# Side-chain recognition between a minibinder and a helix-turn-helix protein

The target was a helix-turn-helix domain-containing protein from Bacteroidaceae.

Target sequence: YSYLFYSYQNYLLFYEQVENAFEQDIQSEEELLTNSETELEIVSEKEVPRSYTEFIERVDNWIKTDGYVQQGLTIKELSEILYTNRTYLSAYIKTTYKMTFREWITSLRLEYAKNILKEHPEINIQKLAESSGFLSQSNFIKLFSEKEGCTPAKWKKSNQV

Starting binder sequence: SEEAKERERIALAVYLLMQMLEKGYSPSNARRALEEVQAIQNEGIDDPDEILRRSLEVIERYQ

Computed backbone of the complex, before any changes:
């Protein structure tokens, strides 16, 4: 299965994914304005990981410590935490998970919410949404329902063991 | 696990491709370089620093 990933067609698709992530980063109007008014991006863009395994370890540690539940988390902030740049991080996420950064964060938060529902089934849904990093209960219920096919309350009932 | 190894392989490949794009490699040369890197990754080497060193030597030859 993994050797099909490195086939000629897979390399062309992979090349396009990385090139598109690079182009999106350059084309951002907010990114351009931020670059001209602050030096923060210059520092971030210089800190690509020396070892690719160090990057993976940082991702794993950040997930283990529930970093994704931070409300308002941006790809720029995460790239700084991981000692990388937005282009590399975006390309890695897209290639590994077939997701955008925002989709990936949402998926991590929804799995976290499911684990809380298993451990604390009495939890208020508003508190569940907030502790999982969602800004609103209504958006949390919408995204949860889209992913799981039912509301958090119904999912809890189906998974009581 | 096999998933963790695949994530490491992807992390290396993305890093090397970004290096090659920054240096103006042609798409066909970048592809050929990544194919050789894949062969290195499949040799069963346990030391990620050795994999990286050899992979950097490979991409240099395709510049």
């Amino acid at each position: 299965y993994s050797y099909l990933f490195y086939s000629y067609q897979n390399y062309l698709l992979f090349y396009e994914q990385v090139e598109n992530a690079f182009e999106q980063d350059i084309q951002s109007e907010e990114e351009l304005l931020t670059n001209s008014e602050t030096e923060l991006e210059i520092v971030s863009e210089k800190e690509v990981p020396r070892s690719y395994t160090e990057f993976i370890e940082r991702v794993d540690n950040w997930i283990k410590t529930d970093g994704y539940v931070q409300q308002g988390l941006t790809i720029k902030e995460l790239s700084e935490i991981l000692y990388t740049n937005r282009t590399y991080l975006s390309a890695y996420i897209k290639t590994t998970y077939k997701m955008t950064f925002r989709e990936w964060i949402t998926s991590l938060r929804l799995e976290y919410a499911k684990n809380i529902l298993k451990e604390h089934p009495e939890i208020n849904i508003q508190k569940l949404a907030e502790s999982s990093g969602f800004l609103s209960q209504s958006n949390f219920i919408k995204l949860f329902s889209e992913k799981e096919g039912c509301t958090p309350a119904k999912w809890k009932k189906s998974n009581q063991v | 696990s096999e998933e963790a190894k695949e994530r490491e392989r992807i992390a290396l490949a993305v890093y090397l491709l970004m290096q090659m794009l920054e240096k103006g490699y042609s798409p066909s040369n970048a592809r050929r370089a990544l194919e050789e890197v894949q062969a290195i990754q499949n040799e069963g080497i346990d030391d990620p620093d050795e994999i990286l060193r050899r992979s950097l030597e490979v991409i240099e030859r395709y510049q």

All structures and outcomes described here were predicted by a model, and none was measured in an experiment.

## 1. L17→Q

The swap L17→Q, in the binder's first helix, was expected to enhance affinity, and the variant became the incumbent, the design on which further swaps were made. Leucine had rested against target F14, Y15 and V18, which glutamine only grazed. The binder shifted, bringing its E8 against target I56, its A13 against target Y11, and its P48 into a backbone hydrogen bond with target Y52. The benefit may have come from this reseating more than from the amide itself.

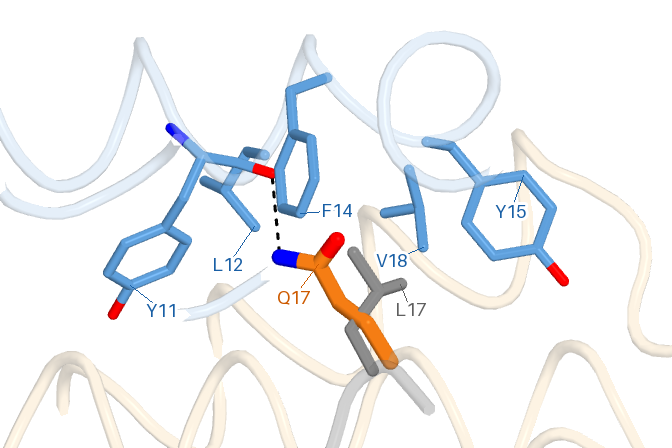
L17→Q beside target Y11, L12, F14, Y15 and V18, with the old side chain gray, the new one orange and target residues blue. Dashes in these pictures mark polar contacts in a single prediction; the description keeps to bonds found in a majority of the models.

## 2. Y15→F

Predicted affinity fell with Y15→F in the binder's first helix, so the incumbent stayed. Tyrosine had lain against target V48, whereas phenylalanine made only glancing contact with target P49 and Y88. The hydroxyl may have helped position the ring beside this target loop, although no hydrogen bond had been identified for it.

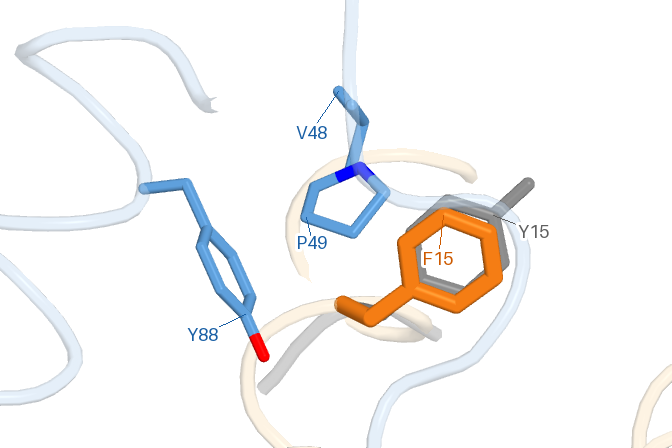
Binder swap Y15→F with target V48, P49 and Y88.

## 3. L21→N

L21→N, farther along the first helix, was expected to enhance affinity and joined L17→Q in the incumbent. Leucine had offered target Y15 only a nonpolar surface. Asparagine kept the contact and added a hydrogen bond, while a shift in pose brought binder V14 against target F14. A small amide plausibly suited a tyrosine, which presents a polar group as well as a ring.

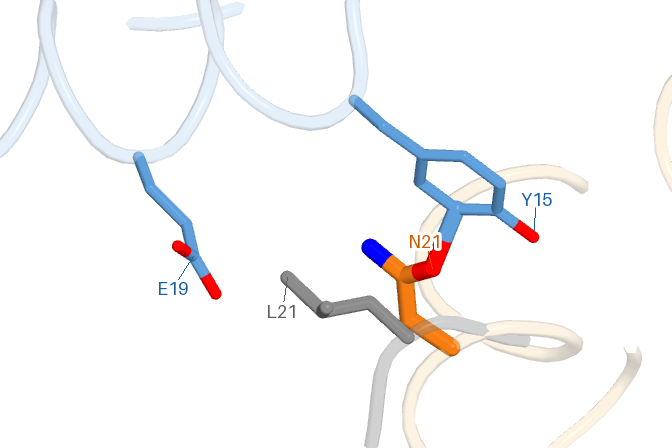
L21→N near target Y15 and E19.

## 4. L56→F

In the third helix, L56→F was expected to reduce affinity and was dropped. Leucine had just brushed target R50, and phenylalanine found no lasting partner. As the pose moved, binder P48 settled against target Y52, but binder V14 and Q17 left target F14, and binder Y15 left target R50. The larger ring may have acted indirectly, by altering how the binder's helices fitted together.

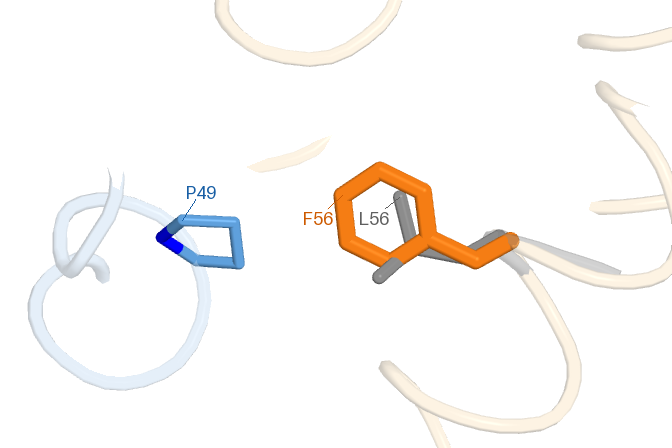
L56→F near target P49, with the old binder superimposed on the new pose.

## 5. L12→G

A large loss of affinity was predicted for L12→G in the first helix, and the incumbent stood. Leucine had leaned on target Y52, which glycine scarcely reached. The binder shifted: its A11 and Y15 met Y52, but its E8, I10 and A11 parted from target Y52, T96 and I56, respectively. The swap probably both removed useful hydrophobic surface and loosened the helix, since glycine favors a flexible backbone.

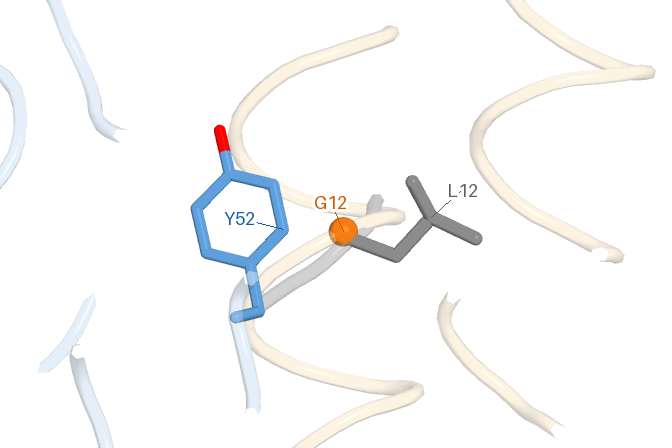
L12→G beside target Y52.

## 6. E35→M

The second-helix swap E35→M was expected to enhance affinity, and it was carried forward with L17→Q and L21→N. Glutamate had touched target Y8, while methionine lay against target Y11 and Y15. Its flexible, uncharged side chain was likely a better match for these aromatic rings. The pose also adjusted, with binder I10 meeting target Y92 and binder A13 taking over from V14 and Q17 at target F14, so the benefit need not have been wholly local.

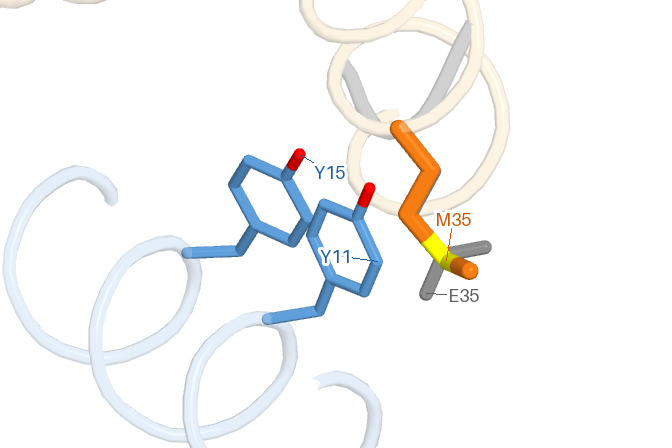
E35→M with target Y11 and Y15, the old binder overlaid on the new pose.

## 7. I10→M

I10→M, in the first helix, lowered the expected affinity and was not kept. Isoleucine had nestled among target F14, Y92, T95 and T96, but methionine retained only F14. Despite some new contacts elsewhere, binder R7 also lost its hydrogen bond to target Y92. Hydrophobicity alone seemed insufficient here, and the compact, branched shape of isoleucine probably mattered.

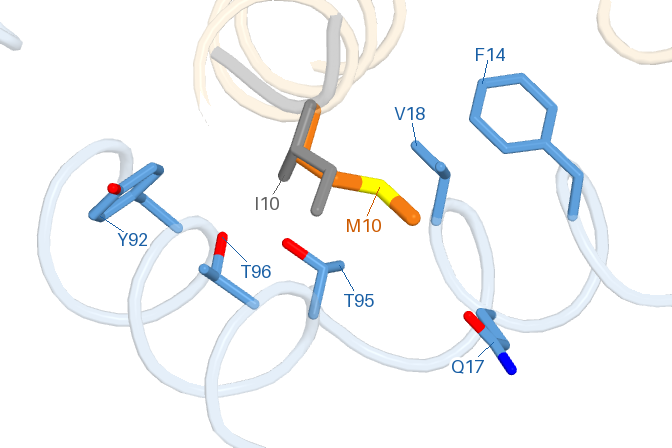
I10→M among target residues including F14, Y92, T95 and T96.

## 8. R7→E

The charge reversal R7→E, early in the first helix, was expected to reduce affinity sharply, leaving the incumbent in place. Arginine had stretched along target I56, formed a salt bridge with target D60 and hydrogen-bonded to target Y92. The variant could not be placed reliably on the target. In the old arrangement, glutamate would presumably have replaced attraction to D60 with repulsion.

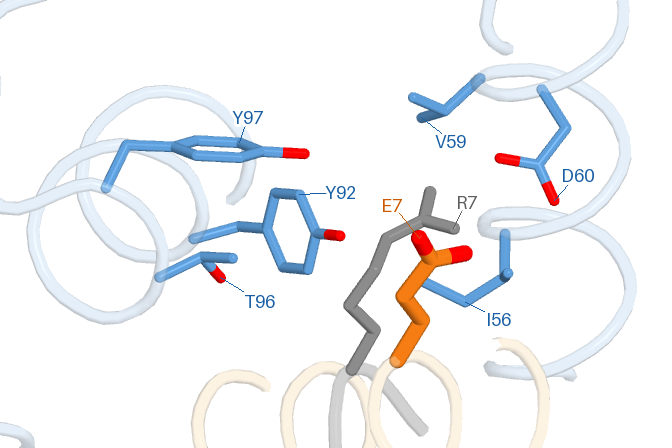
R7→E overlaid on the earlier pose, with target I56, D60, Y92 and their neighbors.

## 9. R7→Y

With R7→Y, predicted affinity also dropped steeply, and the swap was discarded. The binder adopted a different pose, in which the tyrosine met target F22 and T87 instead of I56, D60 and Y92. Tyrosine offers bulk and a hydrogen-bond donor but no positive charge, and these apparently could not hold the original arrangement.

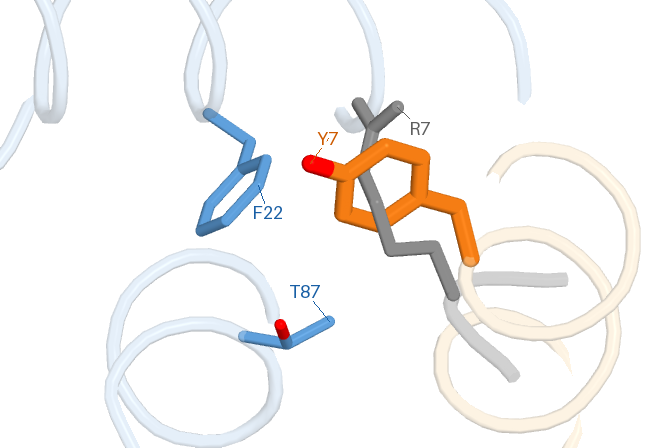
R7→Y with target F22 and T87, the old binder superimposed on the new pose.

## 10. I10→S

The swap I10→S was expected to reduce affinity, so isoleucine remained. Serine still touched target Y92 and made a hydrogen bond to target T96, but it gave up target F14 and T95. As with methionine, the hydrogen bond from binder R7 to target Y92 disappeared, along with the contact between binder L52 and target R50. The new polar bond seemingly did not repay the loss of a well-fitted nonpolar side chain.

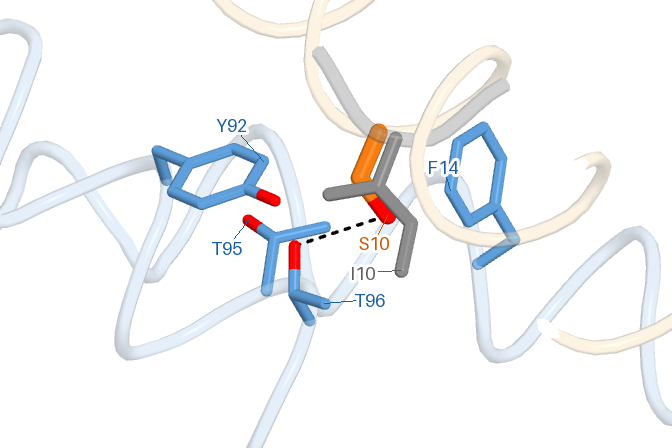
I10→S with target F14, Y92, T95 and T96.

## 11. M18→F

Much weaker binding was predicted for M18→F in the first helix, and it was set aside. Methionine had fitted among target F22, V48 and Y88. Phenylalanine kept F22 and V48 but exchanged Y88 for T87. A rigid ring may have been unable to follow a space that a flexible chain could fill, though this modest change in contacts did not fully explain so large a penalty.

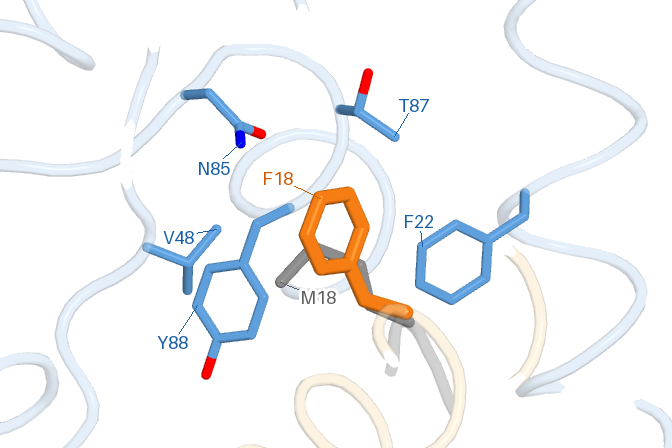
M18→F among target F22, V48, N85, T87 and Y88.

## 12. R7→Q

R7→Q was expected to reduce affinity greatly and did not displace the incumbent. Arginine's interactions with target I56, D60 and Y92 vanished, and glutamine lay against target F22 in another binding orientation. An amide can donate hydrogen bonds, but glutamine is shorter than arginine and neutral, which suggested that polarity alone was inadequate.

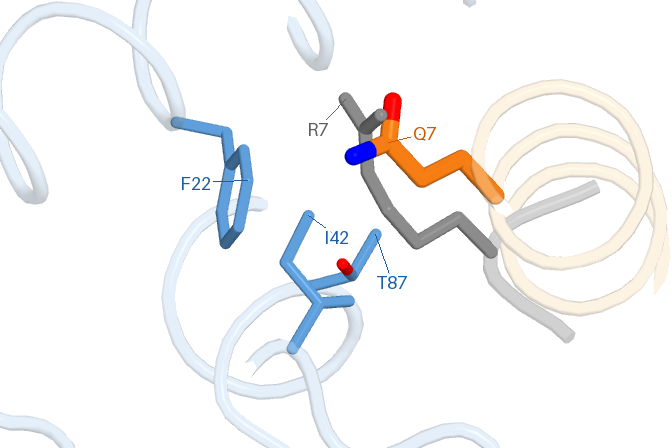
R7→Q with target F22, I42 and T87, the old binder overlaid on the new pose.

## 13. R7→S

Shortening the same side chain with R7→S brought a severe fall in expected affinity, and arginine was retained. No dependable pose emerged. Serine would probably have been too short to cover target I56 or span the distance to target D60 and Y92. Because it is neutral, the result also implied that charge repulsion was not needed to disrupt this site.

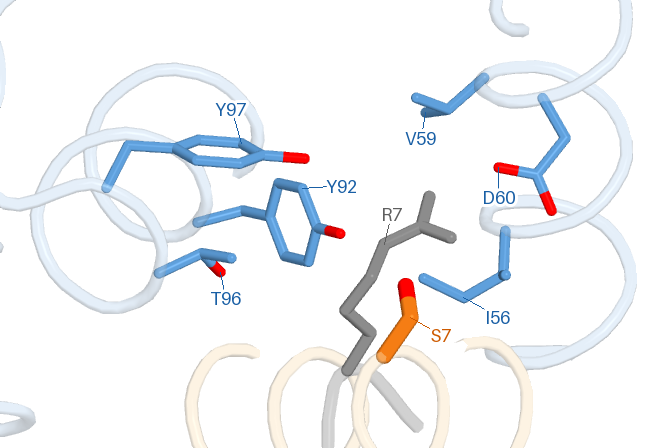
R7→S placed on the earlier pose, with target residues including I56, D60 and Y92.

## 14. L34→F

In the second helix, L34→F was expected to leave affinity essentially unchanged, and the incumbent was kept. Leucine had touched target Y15 and made a backbone hydrogen bond to it. Phenylalanine lacked that bond but spread across target F14, Y15 and V18. Among other rearrangements, binder R31 lost its salt bridge to target E19, while binder N42 gained a hydrogen bond to target Y11. Gains and losses appeared to cancel.

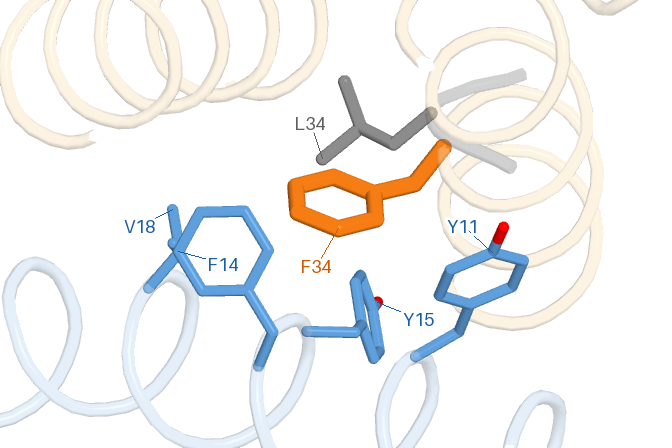
L34→F beside target Y11, F14, Y15 and V18.

## 15. Q38→D

A marked reduction in affinity was expected from Q38→D in the second helix, and the swap was rejected. Glutamine had rested against target Y11 and Y15 and hydrogen-bonded to the latter. The variant's position on the target was too uncertain to interpret. Aspartate is shorter and lacks the amide's donor group, and its charge would likely have been costly to shield from water beside these rings.

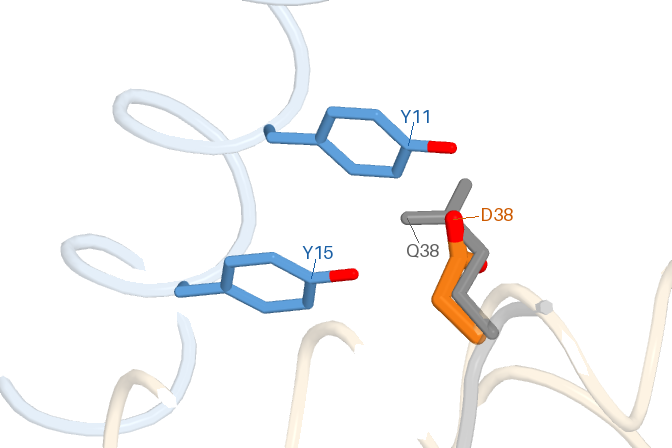
Q38→D superimposed on the earlier pose, with target Y11 and Y15.

## 16. R7→T

The step to R7→T was expected to reduce affinity substantially, and the incumbent held. The binder took up a different pose, with threonine only skimming target Y15 and T87. Like the other replacements, this small, branched residue apparently lacked the combination of reach and positive charge that had suited target I56, D60 and Y92.

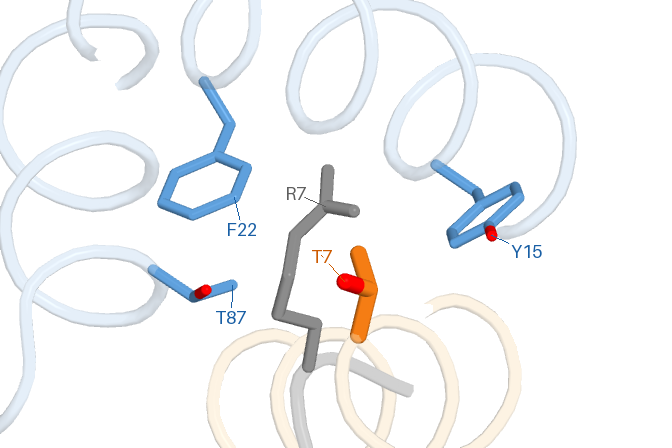
R7→T with target Y15, F22 and T87, the old binder overlaid on the new pose.

## 17. L34→M

Predicted affinity hardly moved with L34→M, which was not adopted. Methionine stayed against target Y15, without leucine's backbone hydrogen bond. Binder Q38 lost its own hydrogen bond to that tyrosine but reached target F14, and binder A13 met target V18. Together with the phenylalanine result, this suggested that position 34 tolerated sizable hydrophobic residues of different shapes.

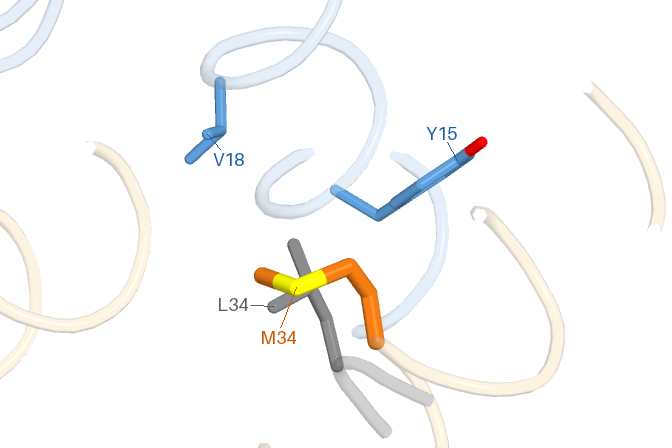
L34→M beside target Y15 and V18.

## 18. M18→E

M18→E was expected to reduce affinity drastically, so methionine stayed. Where the incumbent had engaged target F22, V48 and Y88, the variant yielded no trustworthy binding geometry. A carboxylate would probably have paid heavily for shedding water in this largely nonpolar site. Since phenylalanine had also fared badly, the site seemed to select for shape as well as hydrophobicity.

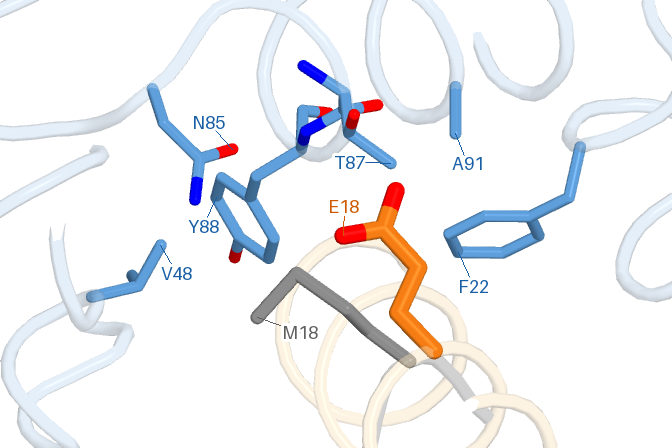
M18→E placed on the earlier pose, with target residues including F22, V48 and Y88.

## 19. P27→R

No appreciable change in affinity was expected from P27→R in the second helix, and the incumbent remained. Proline had only approached the edge of target E19, whereas arginine formed a salt bridge with it. Binder Q17 meanwhile lost its contact with E19. That glutamate had already been paired with binder R31, so another positive charge may have had little to add.

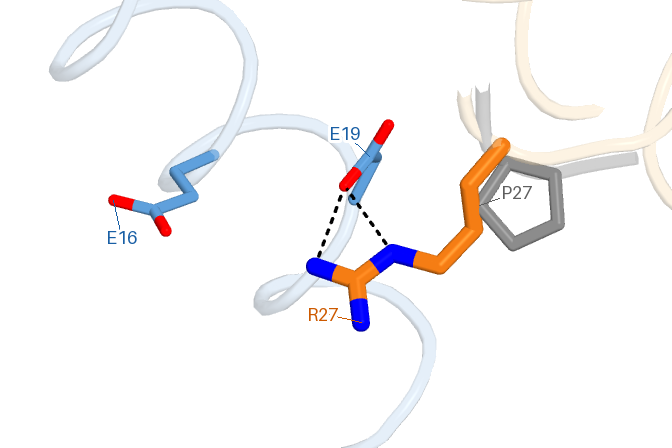
P27→R near target E16 and E19.

## The resulting design

The best design was the incumbent from step 6, which carried L17→Q, L21→N and E35→M. Its predicted affinity was far higher than that of the starting binder.

Final binder sequence: SEEAKERERIALAVYLQMQMNEKGYSPSNARRALMEVQAIQNEGIDDPDEILRRSLEVIERYQ

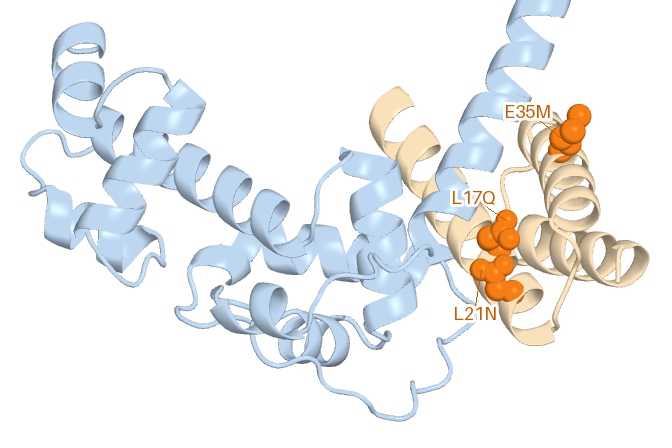
The final complex, with the target pale blue, the binder pale orange and the side chains changed by L17→Q, L21→N and E35→M as orange spheres.

## What the target wanted from a binder

The predictions favored a first helix anchored by arginine at position 7, long enough to lie along target I56 and bond with target D60 and Y92. Acidic, aromatic and neutral polar replacements all fared far worse. Nearby, they favored nonpolar side chains of particular shapes: branched I10 against target F14, Y92, T95 and T96, L12 against target Y52, and flexible M18 among target F22, V48 and Y88. Binder A11 and V14 also lay in this interface but were not varied. Tyrosine was preferred to phenylalanine at binder position 15, and amides to leucine at 17 and 21, possibly through their effects on the pose, as N21 was not among the final contacts.

On the second helix, the predictions favored uncharged partners for target Y11 and Y15, namely methionine at 35 and a hydrogen-bonding glutamine at 38. Position 34 accepted leucine, phenylalanine or methionine about equally, and an extra salt bridge from position 27 brought no clear benefit.

Besides the loss of R7, the changes most strongly disfavored in the binder were an acid at 18 or 38, phenylalanine at 18 and glycine at 12. The predictions also weighed against methionine or serine at 10, and against phenylalanine at 56, even though that position lay at the fringe of the interface.